# Minibinder design against an M24 family metallopeptidase

The target is an M24 family metallopeptidase.

Target sequence: MYDAVKHAQDAALARVKEGVSCKDVHNLVCDLFEDRGYETIRKGGKKGFLHSTGHGIGLNVHENPRVGDNDYVLKKGNVITIEPGLYEPGVGGVRLEDMVLVLKNGCENLTRFEKQLVLKPL

Starting binder: GWEIVFSAGHLMEDPALADRFVRDVNEAMREYSPEESARRARALVEKYYPGSGIEVRPRPVPQ

Predicted starting complex, target first:
């Protein structure tokens, strides 16, 4: 379960750049989880990946993109989280959370050694 | 609800070890208070990553 979340986060981080839609990043994560036999929010279930891949962090809340099922196109200068997670009843929940600055040709990871592993009792 | 946050990226360097750690922490937290769950999580940090300095903090999840 942790390994699947780590793999999905790494893939999402590699995809983030200016010109990529939030839906494209989110669907990549969903595809990788479904390829490993997990359910995702795309199926409307109660387990697996149950939320957006991330969200914007900034002073202007009206311009903070949700990295999920929408057509927002990432712009250089966006600050967003990349936080895939899996939640399995009777097992628990696992999320890895990074914060990144969107650049023209990629992103800058602002988290470094302070990456957060988040565990949730289920 | 609540969740347990671990502030250390070095957990990620051995995926197989991290997967076992996560399973043990999830098991140890089942049906316990946030404080007791954090205490159990700290013990598992010392078991799996002795001397790492990984911080363990319970955090409320907004409704």
């Amino acid at each position: 379960m942790y390994d699947a979340v780590k793999h999905a986060q790494d893939a999402a981080l590699a995809r983030v750049k200016e010109g990529v839609s939030c839906k494209d990043v989110h669907n990549l994560v969903c595809d990788l989880f479904e390829d490993r036999g997990y359910e995702t929010i795309r199926k409307g279930g109660k387990k697996g990946f149950l939320h957006s891949t991330g969200h914007g962090i900034g002073l202007n809340v009206h311009e903070n993109p949700r990295v999920g099922d929408n057509d927002y196109v990432l712009k250089k200068g966006n600050v967003i989280t990349i936080e895939p997670g899996l939640y399995e009843p009777g097992v628990g929940g696992v999320r890895l959370e990074d914060m990144v600055l969107v650049l023209k040709n990629g992103c800058e990871n602002l988290t470094r050694f302070e990456k957060q592993l988040v565990l949730k009792p289920l | 609800g609540w969740e347990i946050v671990f502030s250390a990226g070095h957990l990620m360097e051995d995926p197989a070890l991290a997967d076992r750690f996560v399973r043990d922490v999830n098991e140890a937290m089942r049906e316990y208070s946030p404080e007791e769950s954090a205490r159990r999580a700290r013990a598992l940090v010392e078991k799996y990553y002795p001397g790492s300095g990984i911080e363990v903090r319970p955090r409320p999840v907004p409704q």

All structures here come from modelling, and the effects on binding are predicted from those models rather than measured.

## The target's N-terminus and C-terminal strand

The first design carries D19E, in the binder's helix, where Asp19 hydrogen-bonds to the backbone of target Met1 and Tyr2. Predicted affinity is essentially unchanged. The longer Glu keeps those bonds, reaches the backbone of target Asp3 and rests against Met1 and Tyr2, but the additions are not enough to replace the parent.

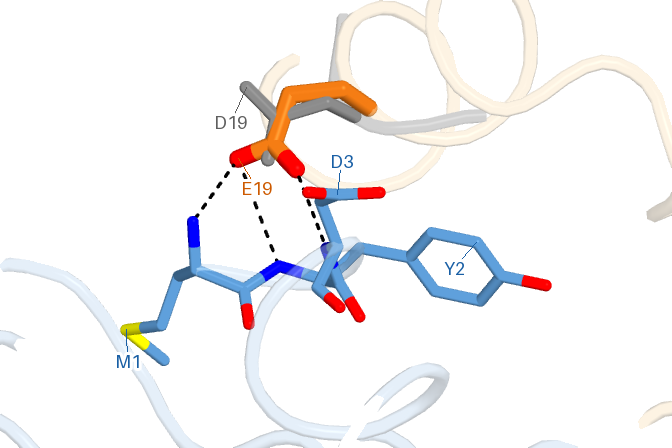
D19E beside target Met1, Tyr2 and Asp3, with the old side chain gray, the new one orange and target residues blue. Only one of the repeated predictions is pictured each time, with dashes for its possible hydrogen bonds; the text goes by what most predictions agree on, which may be fewer bonds.

I4V shortens a residue in the binder's first strand that pairs, backbone to backbone, with target Leu119. The design matches the parent in silico. Val keeps the pairing, probably because both β-branched side chains suit a strand and the bond involves neither.

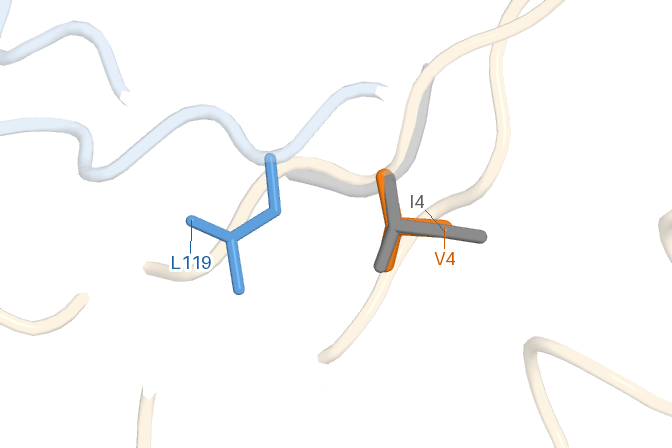
I4V next to target Leu119.

In the following loop, G9Y replaces a glycine that only grazes target Lys115. No real change in affinity is expected. The tyrosine finds no lasting partner on the target, so its bulk appears to add nothing.

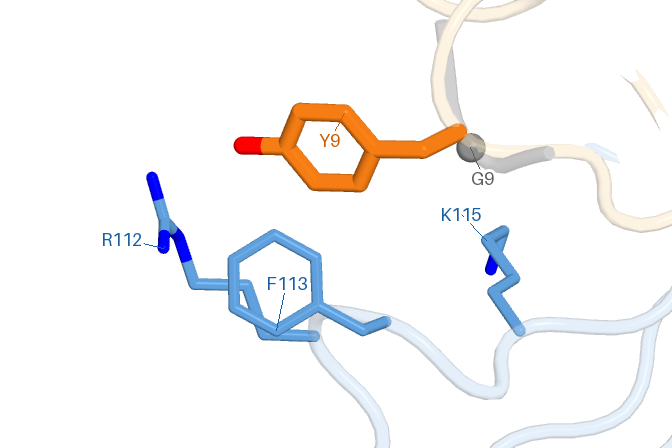
G9Y with target Arg112, Phe113 and Lys115.

F21Q makes a helix position polar, removing a ring in marginal contact with target Leu117. This design underperforms in silico. It cannot be placed reliably on the target; Phe21 may support the binder's own hydrophobic core, which would matter more than its slight contact suggests.

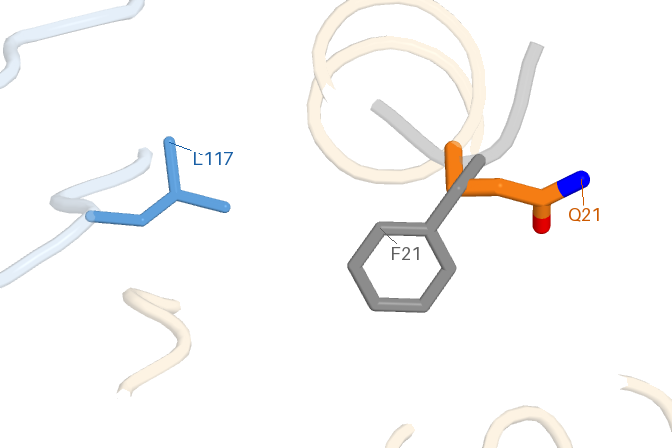
F21Q near target Leu117, with the variant overlaid on the parent's pose.

The binder's His10 lies against target Phe113, and H10F makes it a purely nonpolar ring. The mutation is expected to reduce affinity. Its binding mode is uncertain, so the contacts offer no explanation.

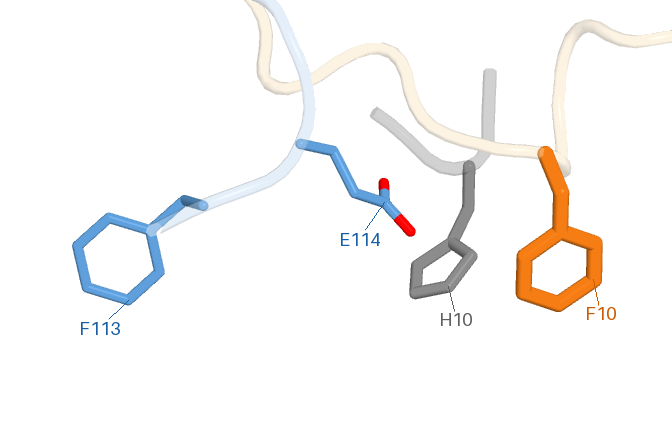
H10F with target Phe113 and Glu114.

At the start of the binder's helix, P15L replaces a proline that brushes target Tyr2 and Asp3. Design and parent perform alike in silico. Leu settles against target Tyr2 and Lys6, yet the added contact brings no clear gain.

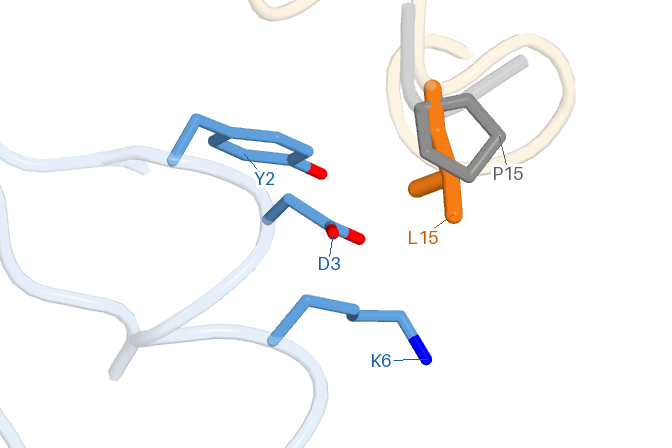
P15L facing target Tyr2, Asp3 and Lys6.

E3I removes a charge from the binder's strand, where Glu3 forms a salt bridge with target Arg95 and lies along Val118 and Lys120. Affinity is predicted to fall. No dependable complex emerges, plausibly because Ile offers hydrophobic contact but cannot balance the arginine's charge.

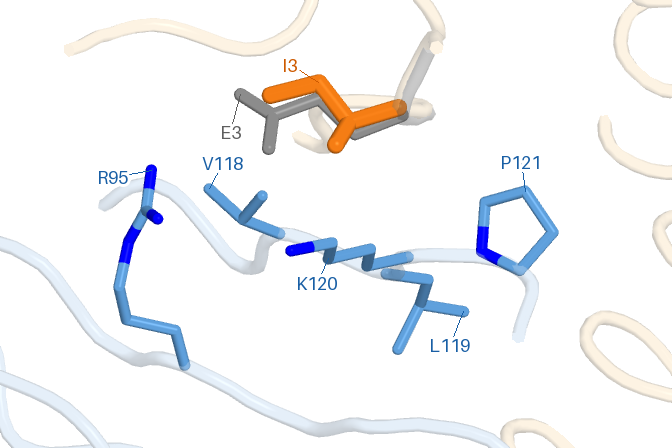
E3I with target Arg95, Val118 and Lys120.

F6Y adds a hydroxyl to binder Phe6, which pairs with the backbone of target Leu117 and covers the Leu117 and Leu119 side chains. The design underperforms the parent in silico. Its placement is unresolved, but burying a polar group among leucines without a hydrogen-bond partner is a likely cost.

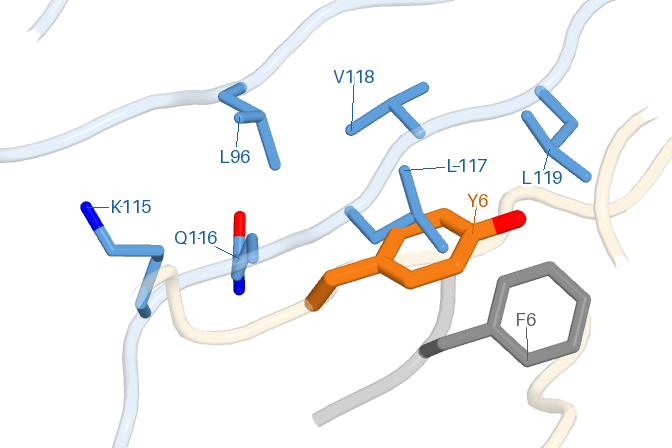
F6Y near target Leu117 and Leu119, with the variant overlaid on the parent's pose.

## The binder's helix and its neighbouring loop

P15V returns to the binder proline that lightly contacts target Tyr2 and Asp3. This mutation is expected to enhance affinity, and the design becomes the parent. Val sits against target Asp3. A compact side chain may fit the helix tip well, though the contacts do not explain why Val helps when Leu does not.

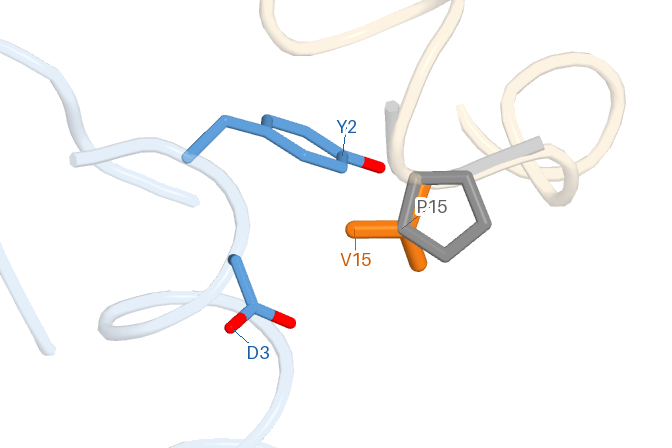
P15V beside target Tyr2 and Asp3.

A18V enlarges a binder helix residue that rests on target Tyr2. In silico, the design underperforms the new parent. Val still meets Tyr2, but binder His10 loses target Phe113, and target Glu97 gains a salt bridge with binder Arg59 while coming close to the like-charged binder Glu3. The extra bulk may shift the binder's seating.

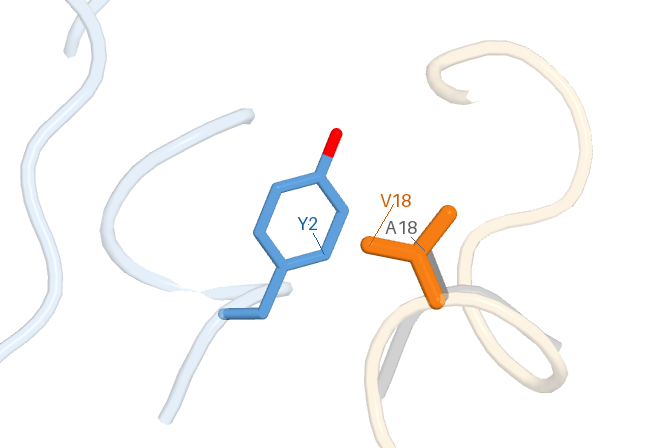
A18V against target Tyr2.

The next design combines M12L, D19E, N26D and V61L. In the parent, Met12 contacts target Leu117 and bonds through its backbone to Tyr2, while Asp19 engages target Met1 and Tyr2. Binder Asn26 skims the target around Gly92 and Leu119, and Val61 skims target Lys120. The set is expected to reduce affinity. Leu12 keeps the old contacts, Glu19 moves its hydrogen bonding to target Asp3, Asp26 stays peripheral and Leu61 leans on Lys120. A new charge at 26, near nonpolar surface, could be costly, but no single mutation can be blamed.

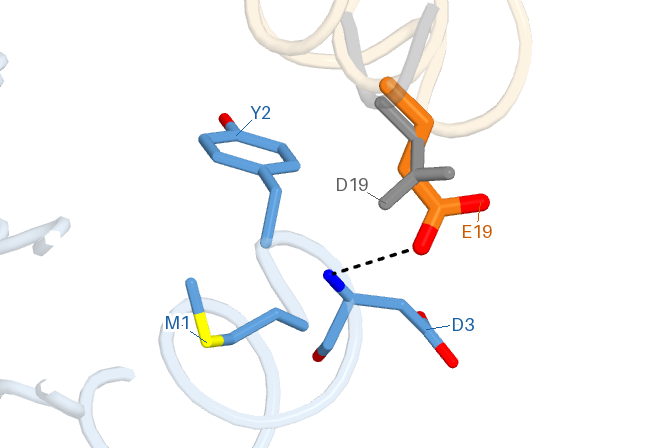
D19E, from the combined design, with target Met1, Tyr2 and Asp3.

M12L alone tests the binder methionine that touches target Leu117 and hydrogen-bonds to Tyr2. Predicted affinity holds steady, and the parent stays. Leu preserves both interactions, suggesting that this mutation does not by itself explain the preceding loss.

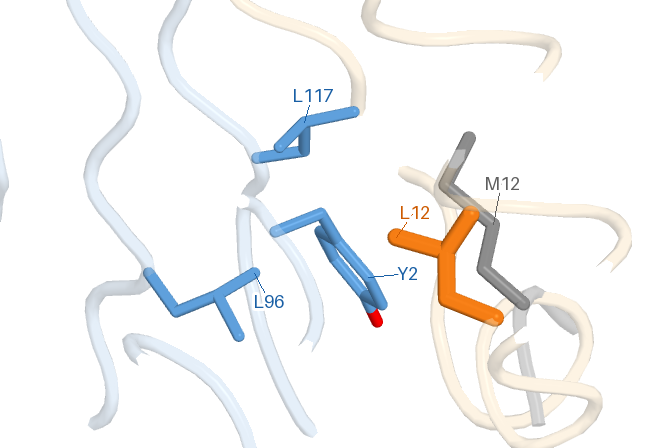
M12L with target Tyr2, Leu96 and Leu117.

## Across strand, loop and helix

W2V, V5Y, V15Y and N26I arrive together. Beforehand, binder Trp2 covers target Pro121, Val5 meets target Gln116 and Val118, Val15 meets target Asp3, and Asn26 lies loosely near target Gly92. The design underperforms by a wide margin in silico. Val2 scarcely reaches the target, and binder His10 and Val22 lose target Phe113 and Leu117, respectively. Binder Tyr5 bonds to target Arg95, Tyr15 spreads over target Tyr2, Asp3 and Lys6, and Ile26 meets target Gly92. The lost hydrophobic packing may outweigh these gains, though the individual effects are unknown.

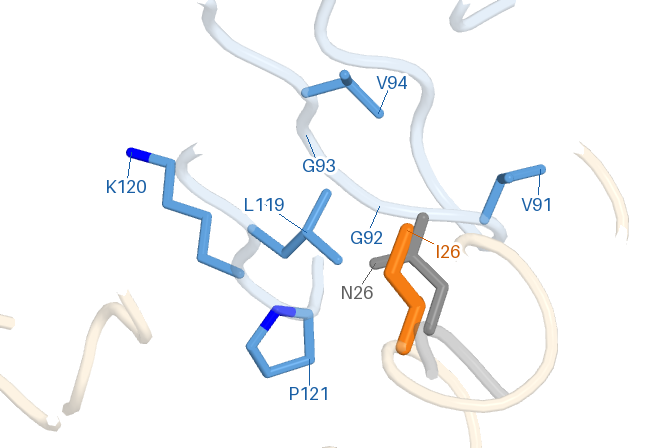
N26I, from the combined design, near target Val91, Gly92 and Leu119.

Another design joins S7N, A8M, A18V and D19E. The parent's Ser7 grazes target Lys115, Ala8 pairs with that residue's backbone, Ala18 touches target Tyr2, and Asp19 bonds to target Met1 and Tyr2. This combination outperforms the parent in silico and is carried forward whole. Asn7 hydrogen-bonds to target Gln116, Met8 keeps the pairing and adds contact with target Leu117, Val18 stays on Tyr2, and Glu19 extends to target Asp3. Binder Met12 gains target Leu96, Lys115 and Gln116, while His10 leaves target Phe113. Since A18V alone is unfavorable and D19E was neutral earlier, the gain may come from positions 7 and 8 or from the mutations acting together.

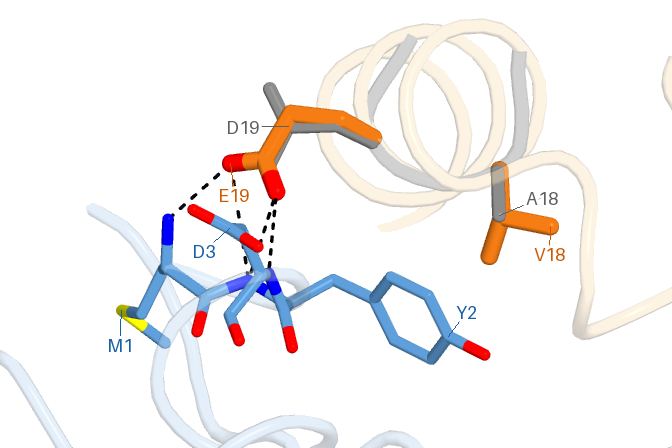
D19E and A18V with target Met1, Tyr2 and Asp3.

E13M, V18I, E19D and N26K follow. In the parent, Glu13 forms a salt bridge with target Lys6, Val18 rests on target Tyr2, Glu19 bonds to the target's N-terminal backbone, and Asn26 lies against target Gly92. A large reduction in affinity is expected. The model gives no trustworthy arrangement. Removing the acid that pairs with Lys6 and crowding Tyr2 are possible causes, but cannot be separated from the other changes.

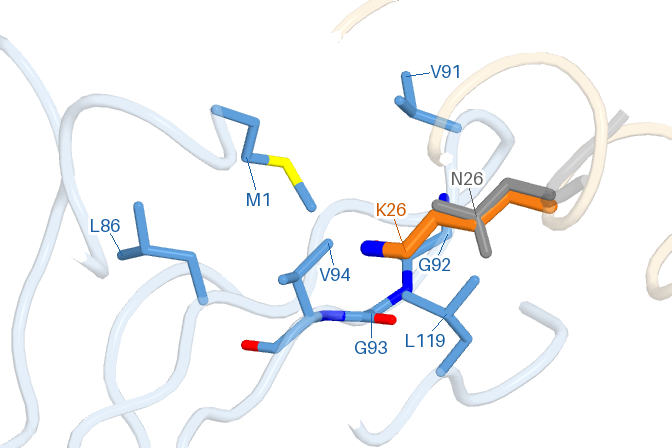
N26K near target Val91, Gly92 and Gly93, with the variant overlaid on the parent's pose.

V22K puts a charge where the binder's helix contacts target Tyr2, Leu117 and Leu119. In silico, the design heavily underperforms the parent. Lys keeps the leucines but trades Tyr2 for target Val91, bonding to its backbone. The binder's tail reaches target His51 and Ser52, while binder Val5 loses target Val118 and Met12 loses its bond to Tyr2. The hydrophobic patch probably cannot accommodate the charge without the binder shifting.

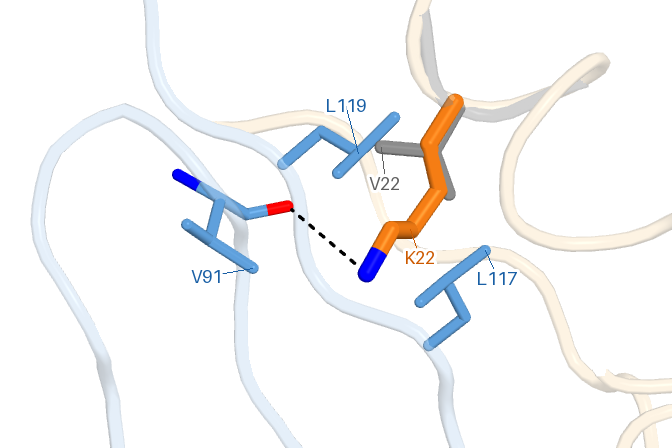
V22K with target Val91, Leu117 and Leu119, the parent overlaid on the new pose.

M12L is tried on the current parent, whose Met12 bonds to target Tyr2 and nestles among Tyr2, Leu96, Lys115, Gln116 and Leu117. Here it is expected to enhance affinity, and it is kept. Leu retains all these partners except Gln116. The same mutation was neutral earlier, so the less flexible Leu may pay off only once the site is more enclosed.

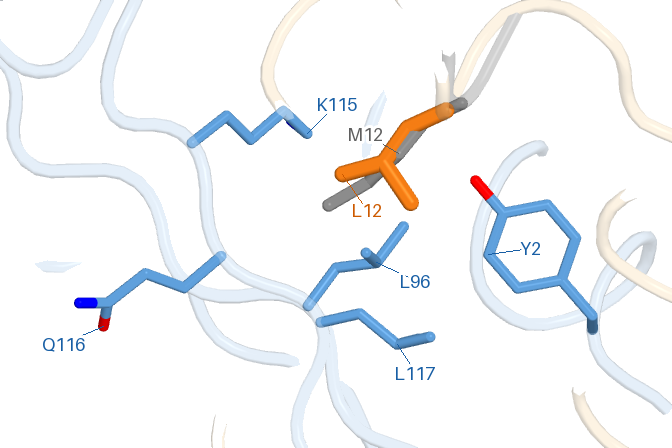
M12L among target Tyr2, Leu96, Lys115, Gln116 and Leu117.

## What the target wants from a binder

The best design carries S7N, A8M, M12L, P15V, A18V and D19E. It far outperforms the starting binder in silico, with a confidently modelled interface.

Final binder: GWEIVFNMGHLLEDVALVERFVRDVNEAMREYSPEESARRARALVEKYYPGSGIEVRPRPVPQ

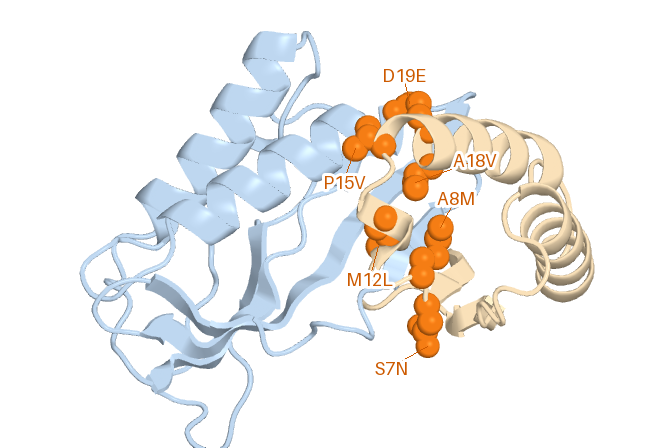
The final complex, with the target pale blue, the binder pale orange and side chains that differ from the start as orange spheres.

The predictions favor a binder strand and loop that pair with the target's backbone at Lys115, Leu117 and Leu119, through binder positions 4, 6, 8 and 9. Beside this pairing, the target's Tyr2, Leu96, Leu117, Leu119 and Pro121 call for nonpolar cover. Binder Phe6, Leu12, Phe21 and Val22 supply it, with Trp2, Met8, Val25 and Met29 alongside. Compact Val is preferred at 15, whereas Val18 is favorable only as part of a combination.

At the rim, the models favor acidic or polar partners: binder Glu3 for target Arg95, Glu13 for Lys6, Asn7 for Gln116, and Asp or Glu at 19 for the target's N-terminal backbone. The support for Glu13 and Asn7 comes only from combined mutations.

The predictions argue against polar or charged replacements at binder positions 6, 21 and 22, against losing the acid at 3, and against Phe at 10. Extra contacts alone do not ensure a predicted gain, and a neutral or unfavorable mutation can be worth retesting once its neighbours change.